# Substitutions in a minibinder against ArdA from Trinickia soli

A helical phenylalanine, met by several binder side chains at once, marked the centre of this site, with tyrosines nearby and acidic residues around them. The target was the antirestriction protein ArdA from Trinickia soli, possibly a single domain of it. All structures and binding effects here were computed, and none was tested experimentally.

Target sequence: MNTYCACPYNLDAVGFCFGTFDEYLQRAAACADSFGNVVEEFEIQFIDGDAADAQLFAAFGVDQAGLSAWFDRVEDLRSEVKAAAFYLASRCGQTVGDAIDNAEDVIIRKGELADAAAEQFDDFYSDLPRGVRMYVDIEAYARDCRLSGDLDEFEFAGQAYTVLNANEC

Starting binder sequence: MSKRERKRKRRRRRALRRIIVNLRRSFREAGLDPDNPRAREILRELLEVLASDDEEYEEALELVKQ

Predicted starting complex, target first:
Amino acid sequence: MNTYCACPYNLDAVGFCFGTFDEYLQRAAACADSFGNVVEEFEIQFIDGDAADAQLFAAFGVDQAGLSAWFDRVEDLRSEVKAAAFYLASRCGQTVGDAIDNAEDVIIRKGELADAAAEQFDDFYSDLPRGVRMYVDIEAYARDCRLSGDLDEFEFAGQAYTVLNANEC
Amino acid sequence: MSKRERKRKRRRRRALRRIIVNLRRSFREAGLDPDNPRAREILRELLEVLASDDEEYEEALELVKQ
Repeated sequence: MNTYCACPYNLDAVGFCFGTFDEYLQRAAACADSFGNVVEEFEIQFIDGDAADAQLFAAFGVDQAGLSAWFDRVEDLRSEVKAAAFYLASRCGQTVGDAIDNAEDVIIRKGELADAAAEQFDDFYSDLPRGVRMYVDIEAYARDCRLSGDLDEFEFAGQAYTVLNANEC
Repeated sequence: MSKRERKRKRRRRRALRRIIVNLRRSFREAGLDPDNPRAREILRELLEVLASDDEEYEEALELVKQ
């Protein structure tokens, strides 16, 4: 469960923490200045929670205007989809909206590039004749995949991931 | 063809090209000239088995030709 804080830009008002968008709406509506006027503008901070969400929230630069979309479209995504969205925004330079929209098109695998390359080779070419397979240098294959940009390794939330369609991102 | 199948086909096509380059390099390192006619025929025959269509075959074949 994630904890967020809404910090009023108005110094006469007291900030509050929240865990859900409904809780944010409720507490924001009750936040008033010394004149009793509802405070409308807040700085939003990720305080504590899931490490992947903390990293993604920061990478997306989530602010008050983006908070609804964060809860509606992002927070409940599977971890691999979050990693893909992070990759698209951070490594590929996509806007946050595009990264969210395109995350499902990223073919991603947990683990390091060398392991991903070996797995891909086995998946595609298990039927290679044995006499030919002895000439395949898997380490060199993985290195070629890295240098060409066919595969791309990145870290997200302390976990290595490899994108298998990196040249399409 | 589905979106997933198209993505897999593109990945396989790129991988095939990398495998041909890898095999040619390994032949060379083992003392086998990858450019002699016999080595090229072996690689061409392999492409006939591994390539999934004519486009994939022709793209990889360029890596085998002189």

The 66-residue minibinder laid its arginine-rich first helix across the site, with some support from its second helix. Each variant was made from the current lead, initially the starting design, and compared with it. Its substitutions were carried forward only if it became the lead.

## 1. Serine 26 to glutamate

Ser26, in the binder's first helix, lay against the target's Tyr135 and hydrogen-bonded to its backbone. Scoring the substitution to glutamate suggested much poorer binding. The variant could not be placed reliably on the target. A longer, negative side chain may have fitted badly so near the target's Asp137.

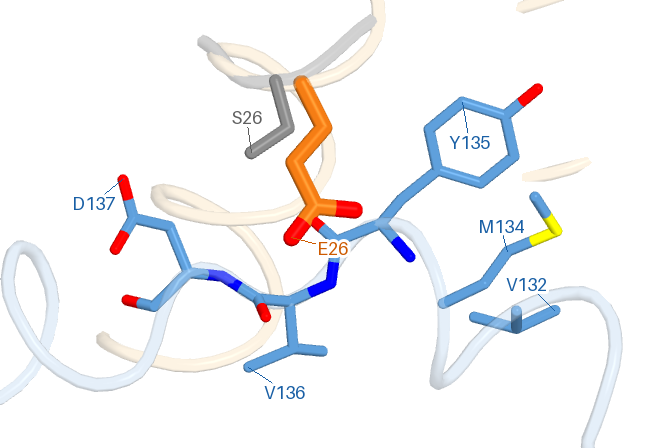
Serine 26 to glutamate, overlaid on the earlier pose near the target's Tyr135 and Asp137, with the old side chain gray, the new one orange and target residues blue. The close-ups each come from a single predicted structure, whose polar contacts are dashed; a bond that most other predictions lack is treated as absent in the text.

## 2. Arginine 18 to isoleucine

The binder's Arg18 rested on the target's Tyr141 and Asp144, hydrogen-bonded to Ser148 and formed a salt bridge with Asp150. For predicted binding, isoleucine was beneficial, and this variant became the lead. Ile18 gave up the polar bonds, kept Tyr141 and Asp144, and reached Cys145. A compact hydrophobic group probably suited the ring and cysteine better than a long, charged one.

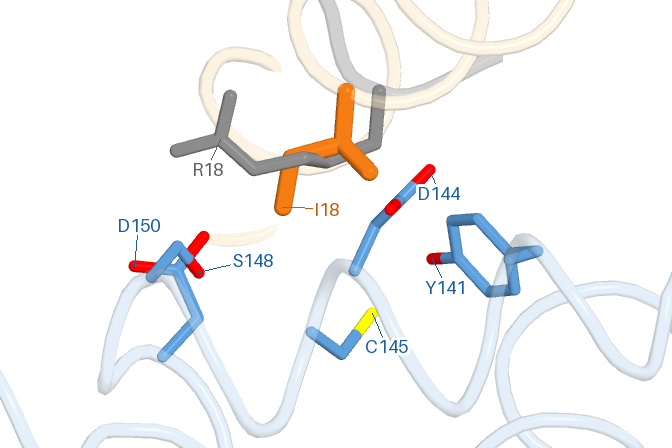
Arginine 18 to isoleucine beside the target's Tyr141, Asp144, Cys145, Ser148 and Asp150.

## 3. Arginine 12 to glutamine, arginine 14 to valine, arginine 25 to lysine

The binder's Arg12 touched the target's Phe124 and hydrogen-bonded to its backbone. Arg14 formed salt bridges with the target's Asp150 and Glu168, while Arg25 paired with Asp144 but sat near the like-charged Arg143. In the model, the substitutions together appeared to impair binding severely. No dependable pose emerged. Removing positive charge opposite an acidic surface was a plausible cause, though no single change could be blamed.

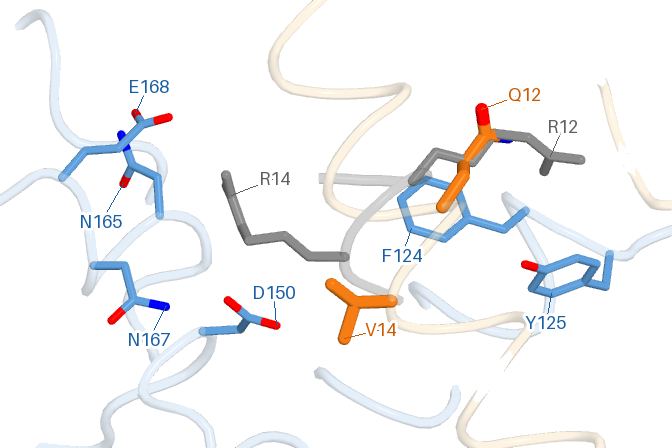
Arginine 14 to valine and arginine 12 to glutamine near the target's Phe124, Tyr125, Asp150 and Glu168.

## 4. Alanine 15 to serine

The binder's Ala15 sat against the target's Phe124 and Tyr141. The binder bearing serine was predicted to underperform the current lead. Ser15 kept Phe124 and hydrogen-bonded to the target's Tyr125 and Tyr141. These bonds may not have repaid the cost of taking a hydroxyl out of water and placing it among aromatic rings.

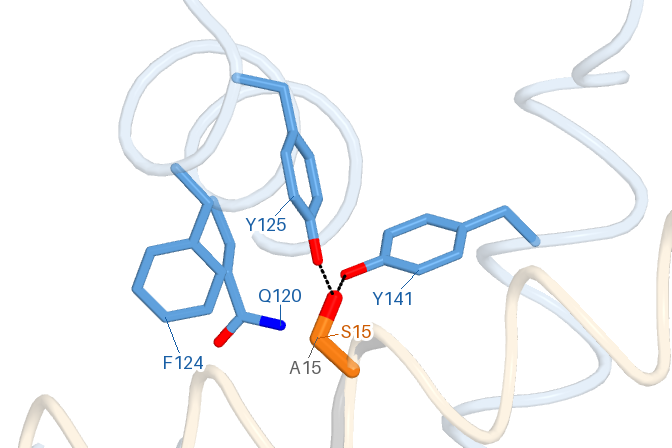
Alanine 15 to serine among the target's Gln120, Phe124, Tyr125 and Tyr141.

## 5. Arginine 11 to methionine, arginine 14 to isoleucine, asparagine 22 to leucine

The binder's Arg11 lay along the target's Ile107, Phe124 and Leu164 and hydrogen-bonded to Gln120. Arg14 paired with the target's Asp150 and Glu168, and Asn22 bonded to the backbone of Asp137. With all three substitutions, predicted affinity fell sharply. The binding arrangement became uncertain, perhaps because the hydrophobic replacements could make none of those polar bonds. Their individual effects were not separated.

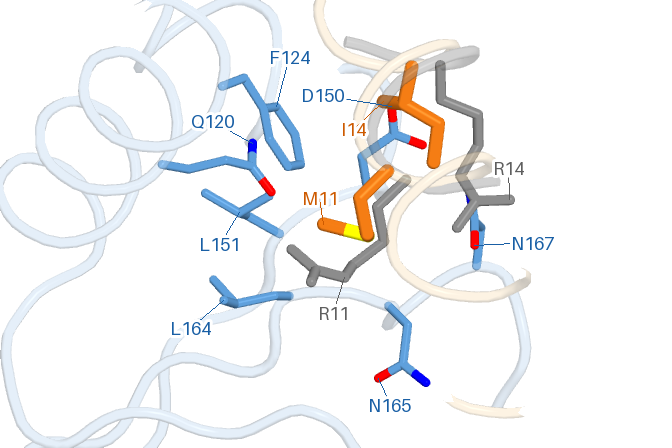
Arginine 11 to methionine and arginine 14 to isoleucine, overlaid on the earlier pose near the target's Gln120, Phe124, Asp150 and Leu164.

## 6. Alanine 15 to tryptophan

The methyl group of the binder's Ala15 nestled against the target's Phe124 and Tyr141. Scoring tryptophan there suggested far weaker binding. Modelling gave no trustworthy complex. The indole ring was probably too large for a spot where the helix ran close to the target.

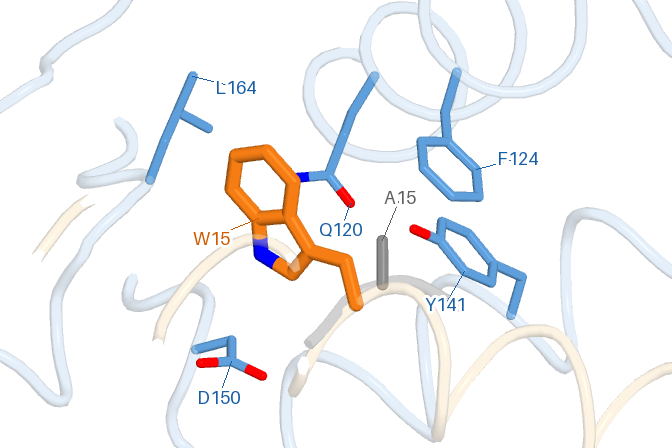
Alanine 15 to tryptophan near the target's Gln120, Phe124 and Tyr141.

## 7. Lysine 7 to arginine

The binder's Lys7 touched the target's Ile107 and held Asp105 through a salt bridge and a hydrogen bond to its backbone. For computed binding, arginine was roughly neutral, and the lead kept lysine. Arg7 lost the hydrogen bond but retained the salt bridge and the Ile107 contact, suggesting that either long, positive side chain could serve.

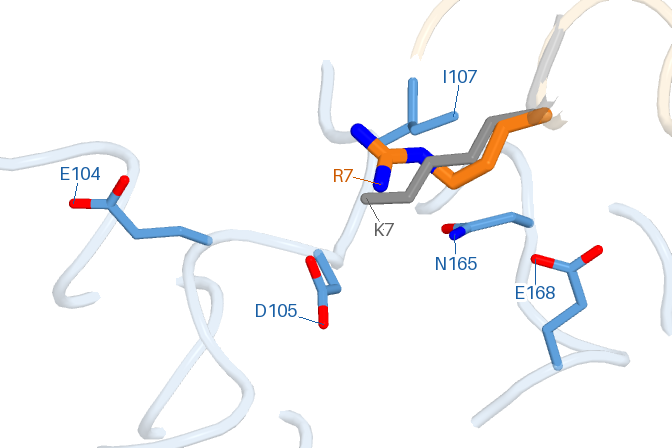
Lysine 7 to arginine beside the target's Asp105 and Ile107.

## 8. Lysine 7 to phenylalanine

The same binder lysine offered its charged tip to the target's Asp105 and its hydrocarbon stem to Ile107. Phenylalanine appeared to weaken modelled binding greatly. Phe7 touched the target's Ile107 and Glu168 but no longer engaged Asp105. Given that arginine was tolerated, the missing charge was the likely cause.

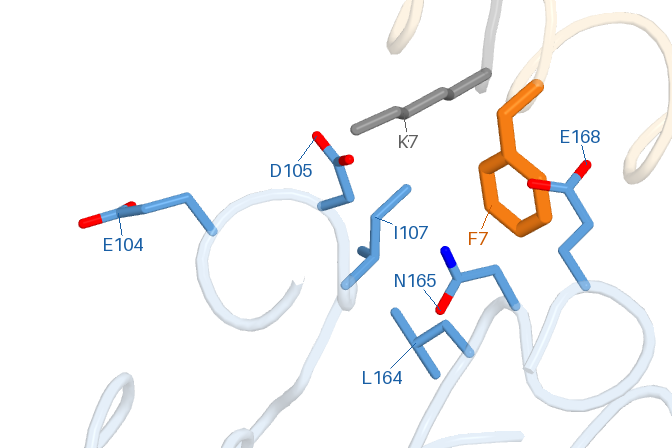
Lysine 7 to phenylalanine near the target's Asp105, Ile107 and Glu168.

## 9. Isoleucine 19 to leucine

The binder's Ile19 sat among the target's Phe121, Tyr125 and Tyr141. The binder bearing leucine outperformed the current lead in the predictions and replaced it. Leu19 kept Phe121 and Tyr125 but left Tyr141. The binder's backbone at Arg12 and Leu16 now hydrogen-bonded to Tyr125, and its Leu23 reached the target's Val132. Leucine's different branching may have let the helix settle more comfortably.

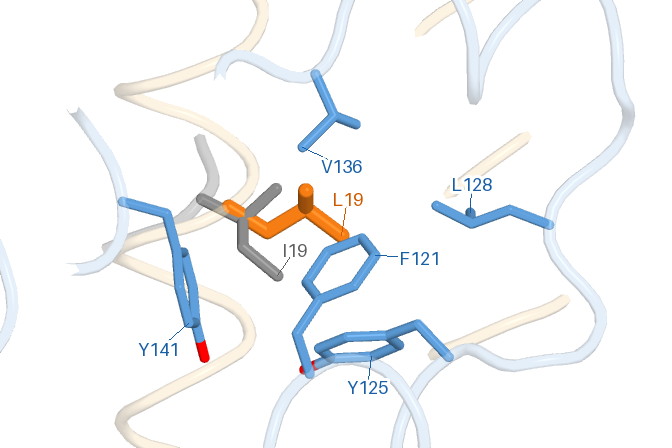
Isoleucine 19 to leucine among the target's Phe121, Tyr125 and Tyr141.

## 10. Serine 26 to threonine, glutamate 45 to glutamine, glutamate 56 to alanine

The binder's Ser26 bonded to the backbone of the target's Tyr135, whereas Glu45 in the second helix and Glu56 in the third had no lasting target contact. With these substitutions, expected affinity dropped steeply. Thr26 only grazed the target's Tyr135 and Asp137, without the hydrogen bond. Gln45 met the target's Val132, and Ala56 stayed clear. Farther away, the binder's Lys3 lost its salt bridge to Asp105. The helix may have shifted, but the responsible substitution was unclear.

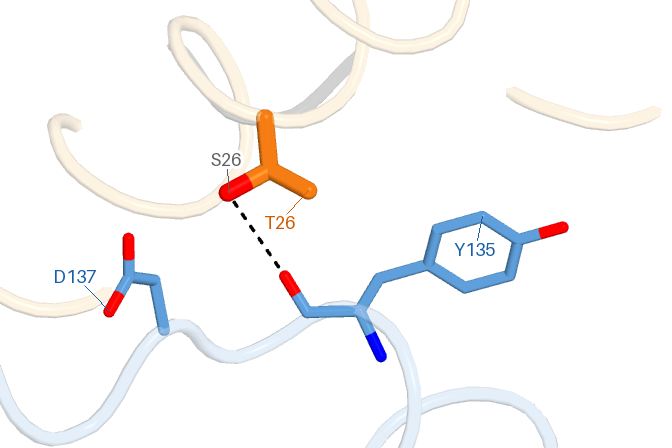
Serine 26 to threonine beside the target's Tyr135 and Asp137.

## 11. Alanine 15 to serine

In the Leu19 lead, the binder's Ala15 touched only the target's Phe124. Scoring serine in this setting suggested essentially unchanged binding, and alanine stayed. Ser15 again hydrogen-bonded to the target's Tyr125 and Tyr141, while the backbone bond from the binder's Arg12 to Tyr125 disappeared. Here the new bonds may have just offset the cost of burying the hydroxyl.

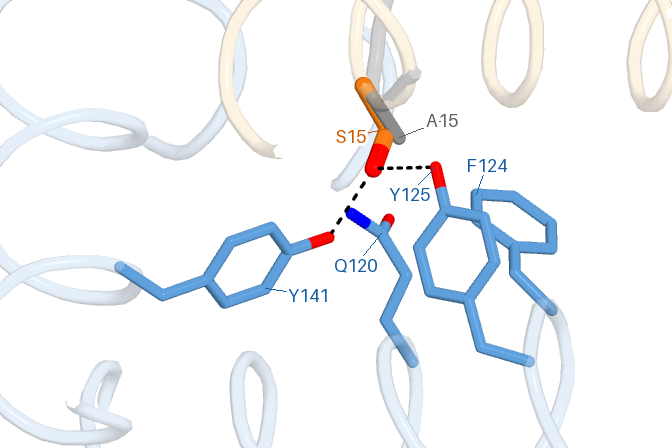
Alanine 15 to serine beside the target's Phe124, Tyr125 and Tyr141.

## 12. Arginine 11 to glutamine, arginine 14 to lysine, alanine 15 to valine

The binder's Arg11 contacted the target's Ile107, Phe124, Leu164 and Asn165. Arg14 paired with the target's Asp150 and Glu168, and Ala15 touched Phe124. For predicted binding, the combination was detrimental. Gln11 kept Ile107 and Phe124 and bonded to the backbone of Leu164, while Lys14 preserved the salt bridges. Val15 pressed into the target's Gln120 and the surrounding rings, and the binder's backbone bonds to Tyr125 vanished. Crowding at position 15 or lost charge at 11 could have been responsible.

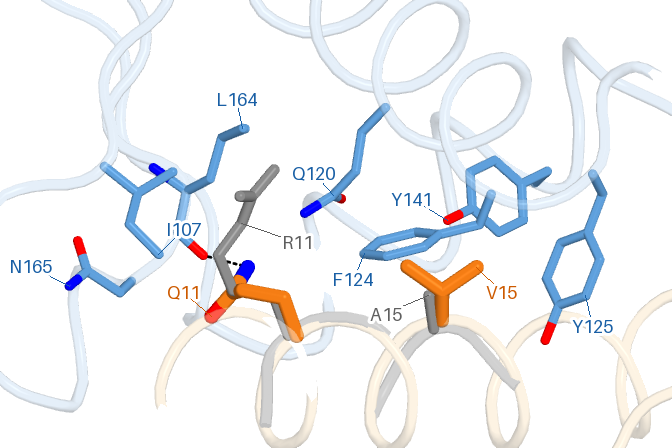
Arginine 11 to glutamine and alanine 15 to valine near the target's Ile107, Phe124, Tyr125 and Leu164.

## 13. Arginine 12 to methionine, alanine 30 to glutamate, serine 52 to proline

The binder's Arg12 lay on the target's Phe124, and its backbone bonded to Tyr125. Ala30 just brushed the target's Tyr135, and Ser52, in a loop, made no steady contact. Together the substitutions appeared to impair computed binding. Met12 kept Phe124 without the Tyr125 bond, Glu30 leaned on Tyr135, and Pro52 remained off the interface. The binder had become less positive, which may have mattered against this acidic target.

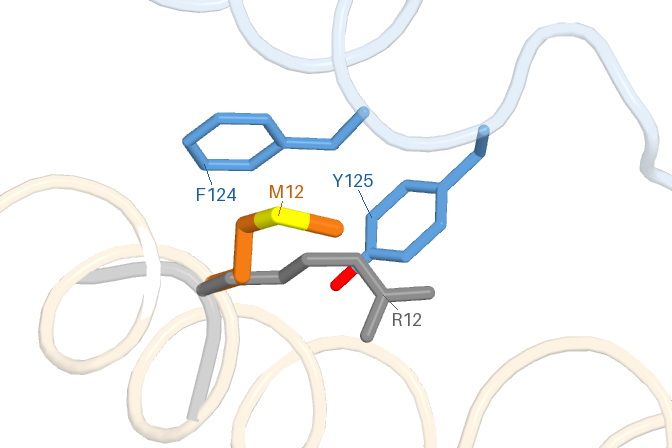
Arginine 12 to methionine beside the target's Phe124 and Tyr125.

## 14. Arginine 12 to methionine

This variant changed only the binder's Arg12, with its contacts to the target's Phe124 and Tyr125. The binder bearing methionine was predicted to fall short of the current lead, so this substitution could account for the previous result. Met12 again kept Phe124 and lost the backbone bond. An earlier lead had also lacked that bond, which left reduced electrostatic attraction as a possible explanation.

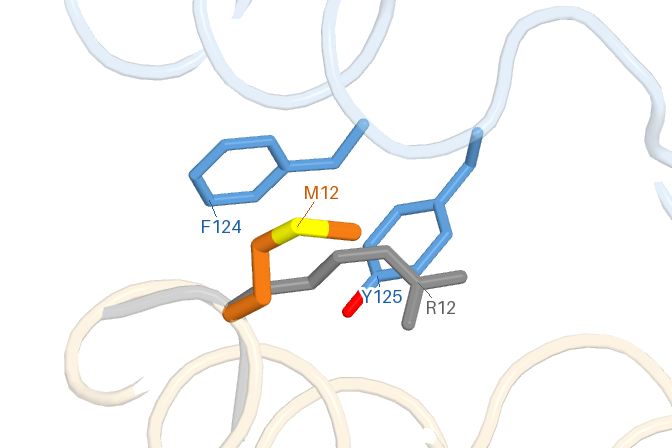
Arginine 12 to methionine as a single substitution, near the target's Phe124 and Tyr125.

## 15. Leucine 23 to isoleucine, serine 26 to threonine, isoleucine 42 to valine

The binder's Leu23 touched the target's Val132, Tyr135 and Val136. Ser26 bonded to the Tyr135 backbone, and Ile42, in the second helix, had no persistent target contact. With these substitutions, predicted affinity rose, and all three entered the lead.

Ile23 kept Tyr135 and Val136, Thr26 preserved the hydrogen bond, and Val42 reached Tyr135. The binder's Ile18 also gained the target's Ser148 and Asp150, and Leu19 gained Tyr141. A snugger fit around Tyr135 may have helped, though the credit could not be divided. Threonine had lacked this hydrogen bond in variant 10, so its fit seemed to depend on the accompanying changes.

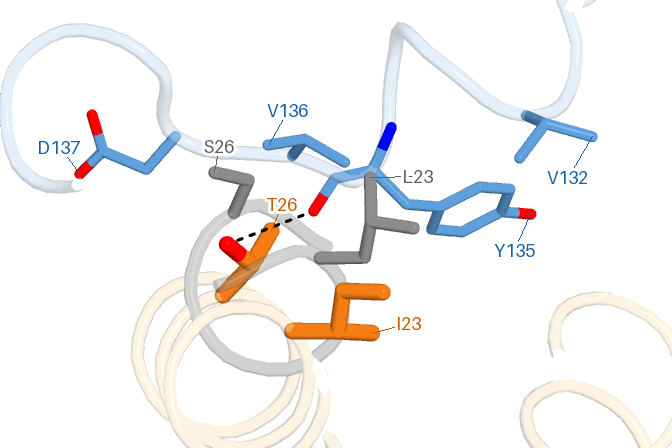
Leucine 23 to isoleucine and serine 26 to threonine beside the target's Val132, Tyr135, Val136 and Asp137.

## 16. Alanine 15 to serine

In the new lead, the binder's Ala15 still rested on the target's Phe124. Scoring serine here suggested much poorer binding. Ser15 made its usual bonds to the target's Tyr125 and Tyr141, but the binder's Ile18 and Leu19 lost the contacts they had just gained. Accommodating the hydroxyl may have disturbed that fit, which would help explain why its cost varied between leads.

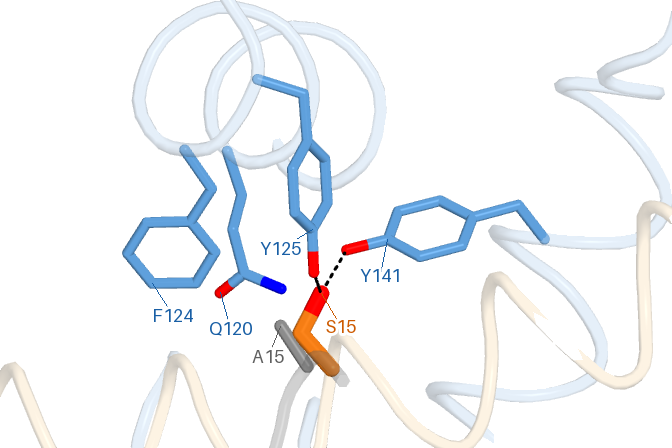
Alanine 15 to serine with the target's Gln120, Phe124, Tyr125 and Tyr141.

## 17. Arginine 10 to glutamate

The binder's Arg10 formed a salt bridge with the target's Glu168. For modelled binding, glutamate was strongly detrimental. Glu10 found no stable partner, and the binder's Lys7 lost its close packing against the target's Asp105 and Ile107. Reversing the charge probably turned attraction into repulsion.

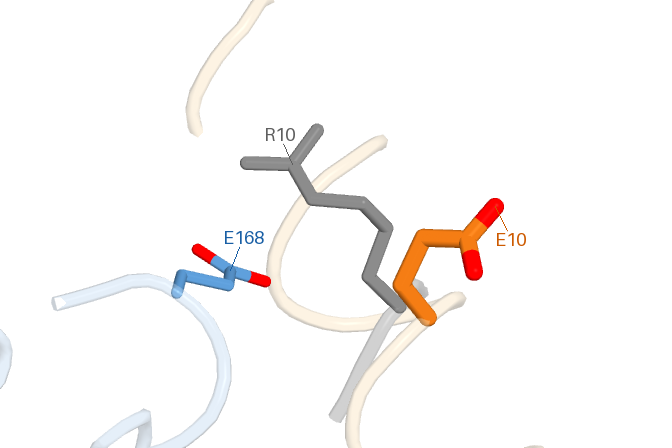
Arginine 10 to glutamate near the target's Glu168.

## The final design and what the site favored

Variant 15 was the best overall, carrying Ile18, Leu19, Ile23, Thr26 and Val42. It was predicted to bind far better than the starting design, with a confidently modelled interface.

Final binder sequence: MSKRERKRKRRRRRALRILIVNIRRTFREAGLDPDNPRAREVLRELLEVLASDDEEYEEALELVKQ

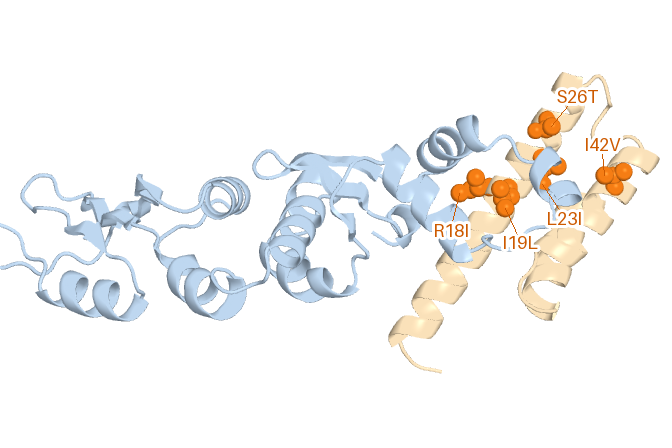
The final complex, with the target pale blue, the binder pale orange and side chains that differ from the start as orange spheres.

The predictions favored a hydrophobic core bordered by positive charge. In the core, the preferred binder residues were a small alanine at 15 against the target's Phe124, isoleucine at 18 against Tyr141 and Cys145, and leucine at 19 among Phe121, Tyr125 and Tyr141. The binder's Ile23, Thr26 and Val42 worked as a set around the target's Tyr135, with the small hydroxyl side chain at 26 bonding to its backbone.

At the border, the models favored lysine or arginine at binder position 7 for the target's Asp105, arginine at 10 for Glu168, and arginine at 12 beside Phe124. The binder's Arg11, Arg14, Asn22 and Arg25 also seemed worth keeping, though they were only changed in combinations. The predictions argued against removing these border charges, placing glutamate at 10 or 26, and putting anything bulkier or more polar than alanine at 15.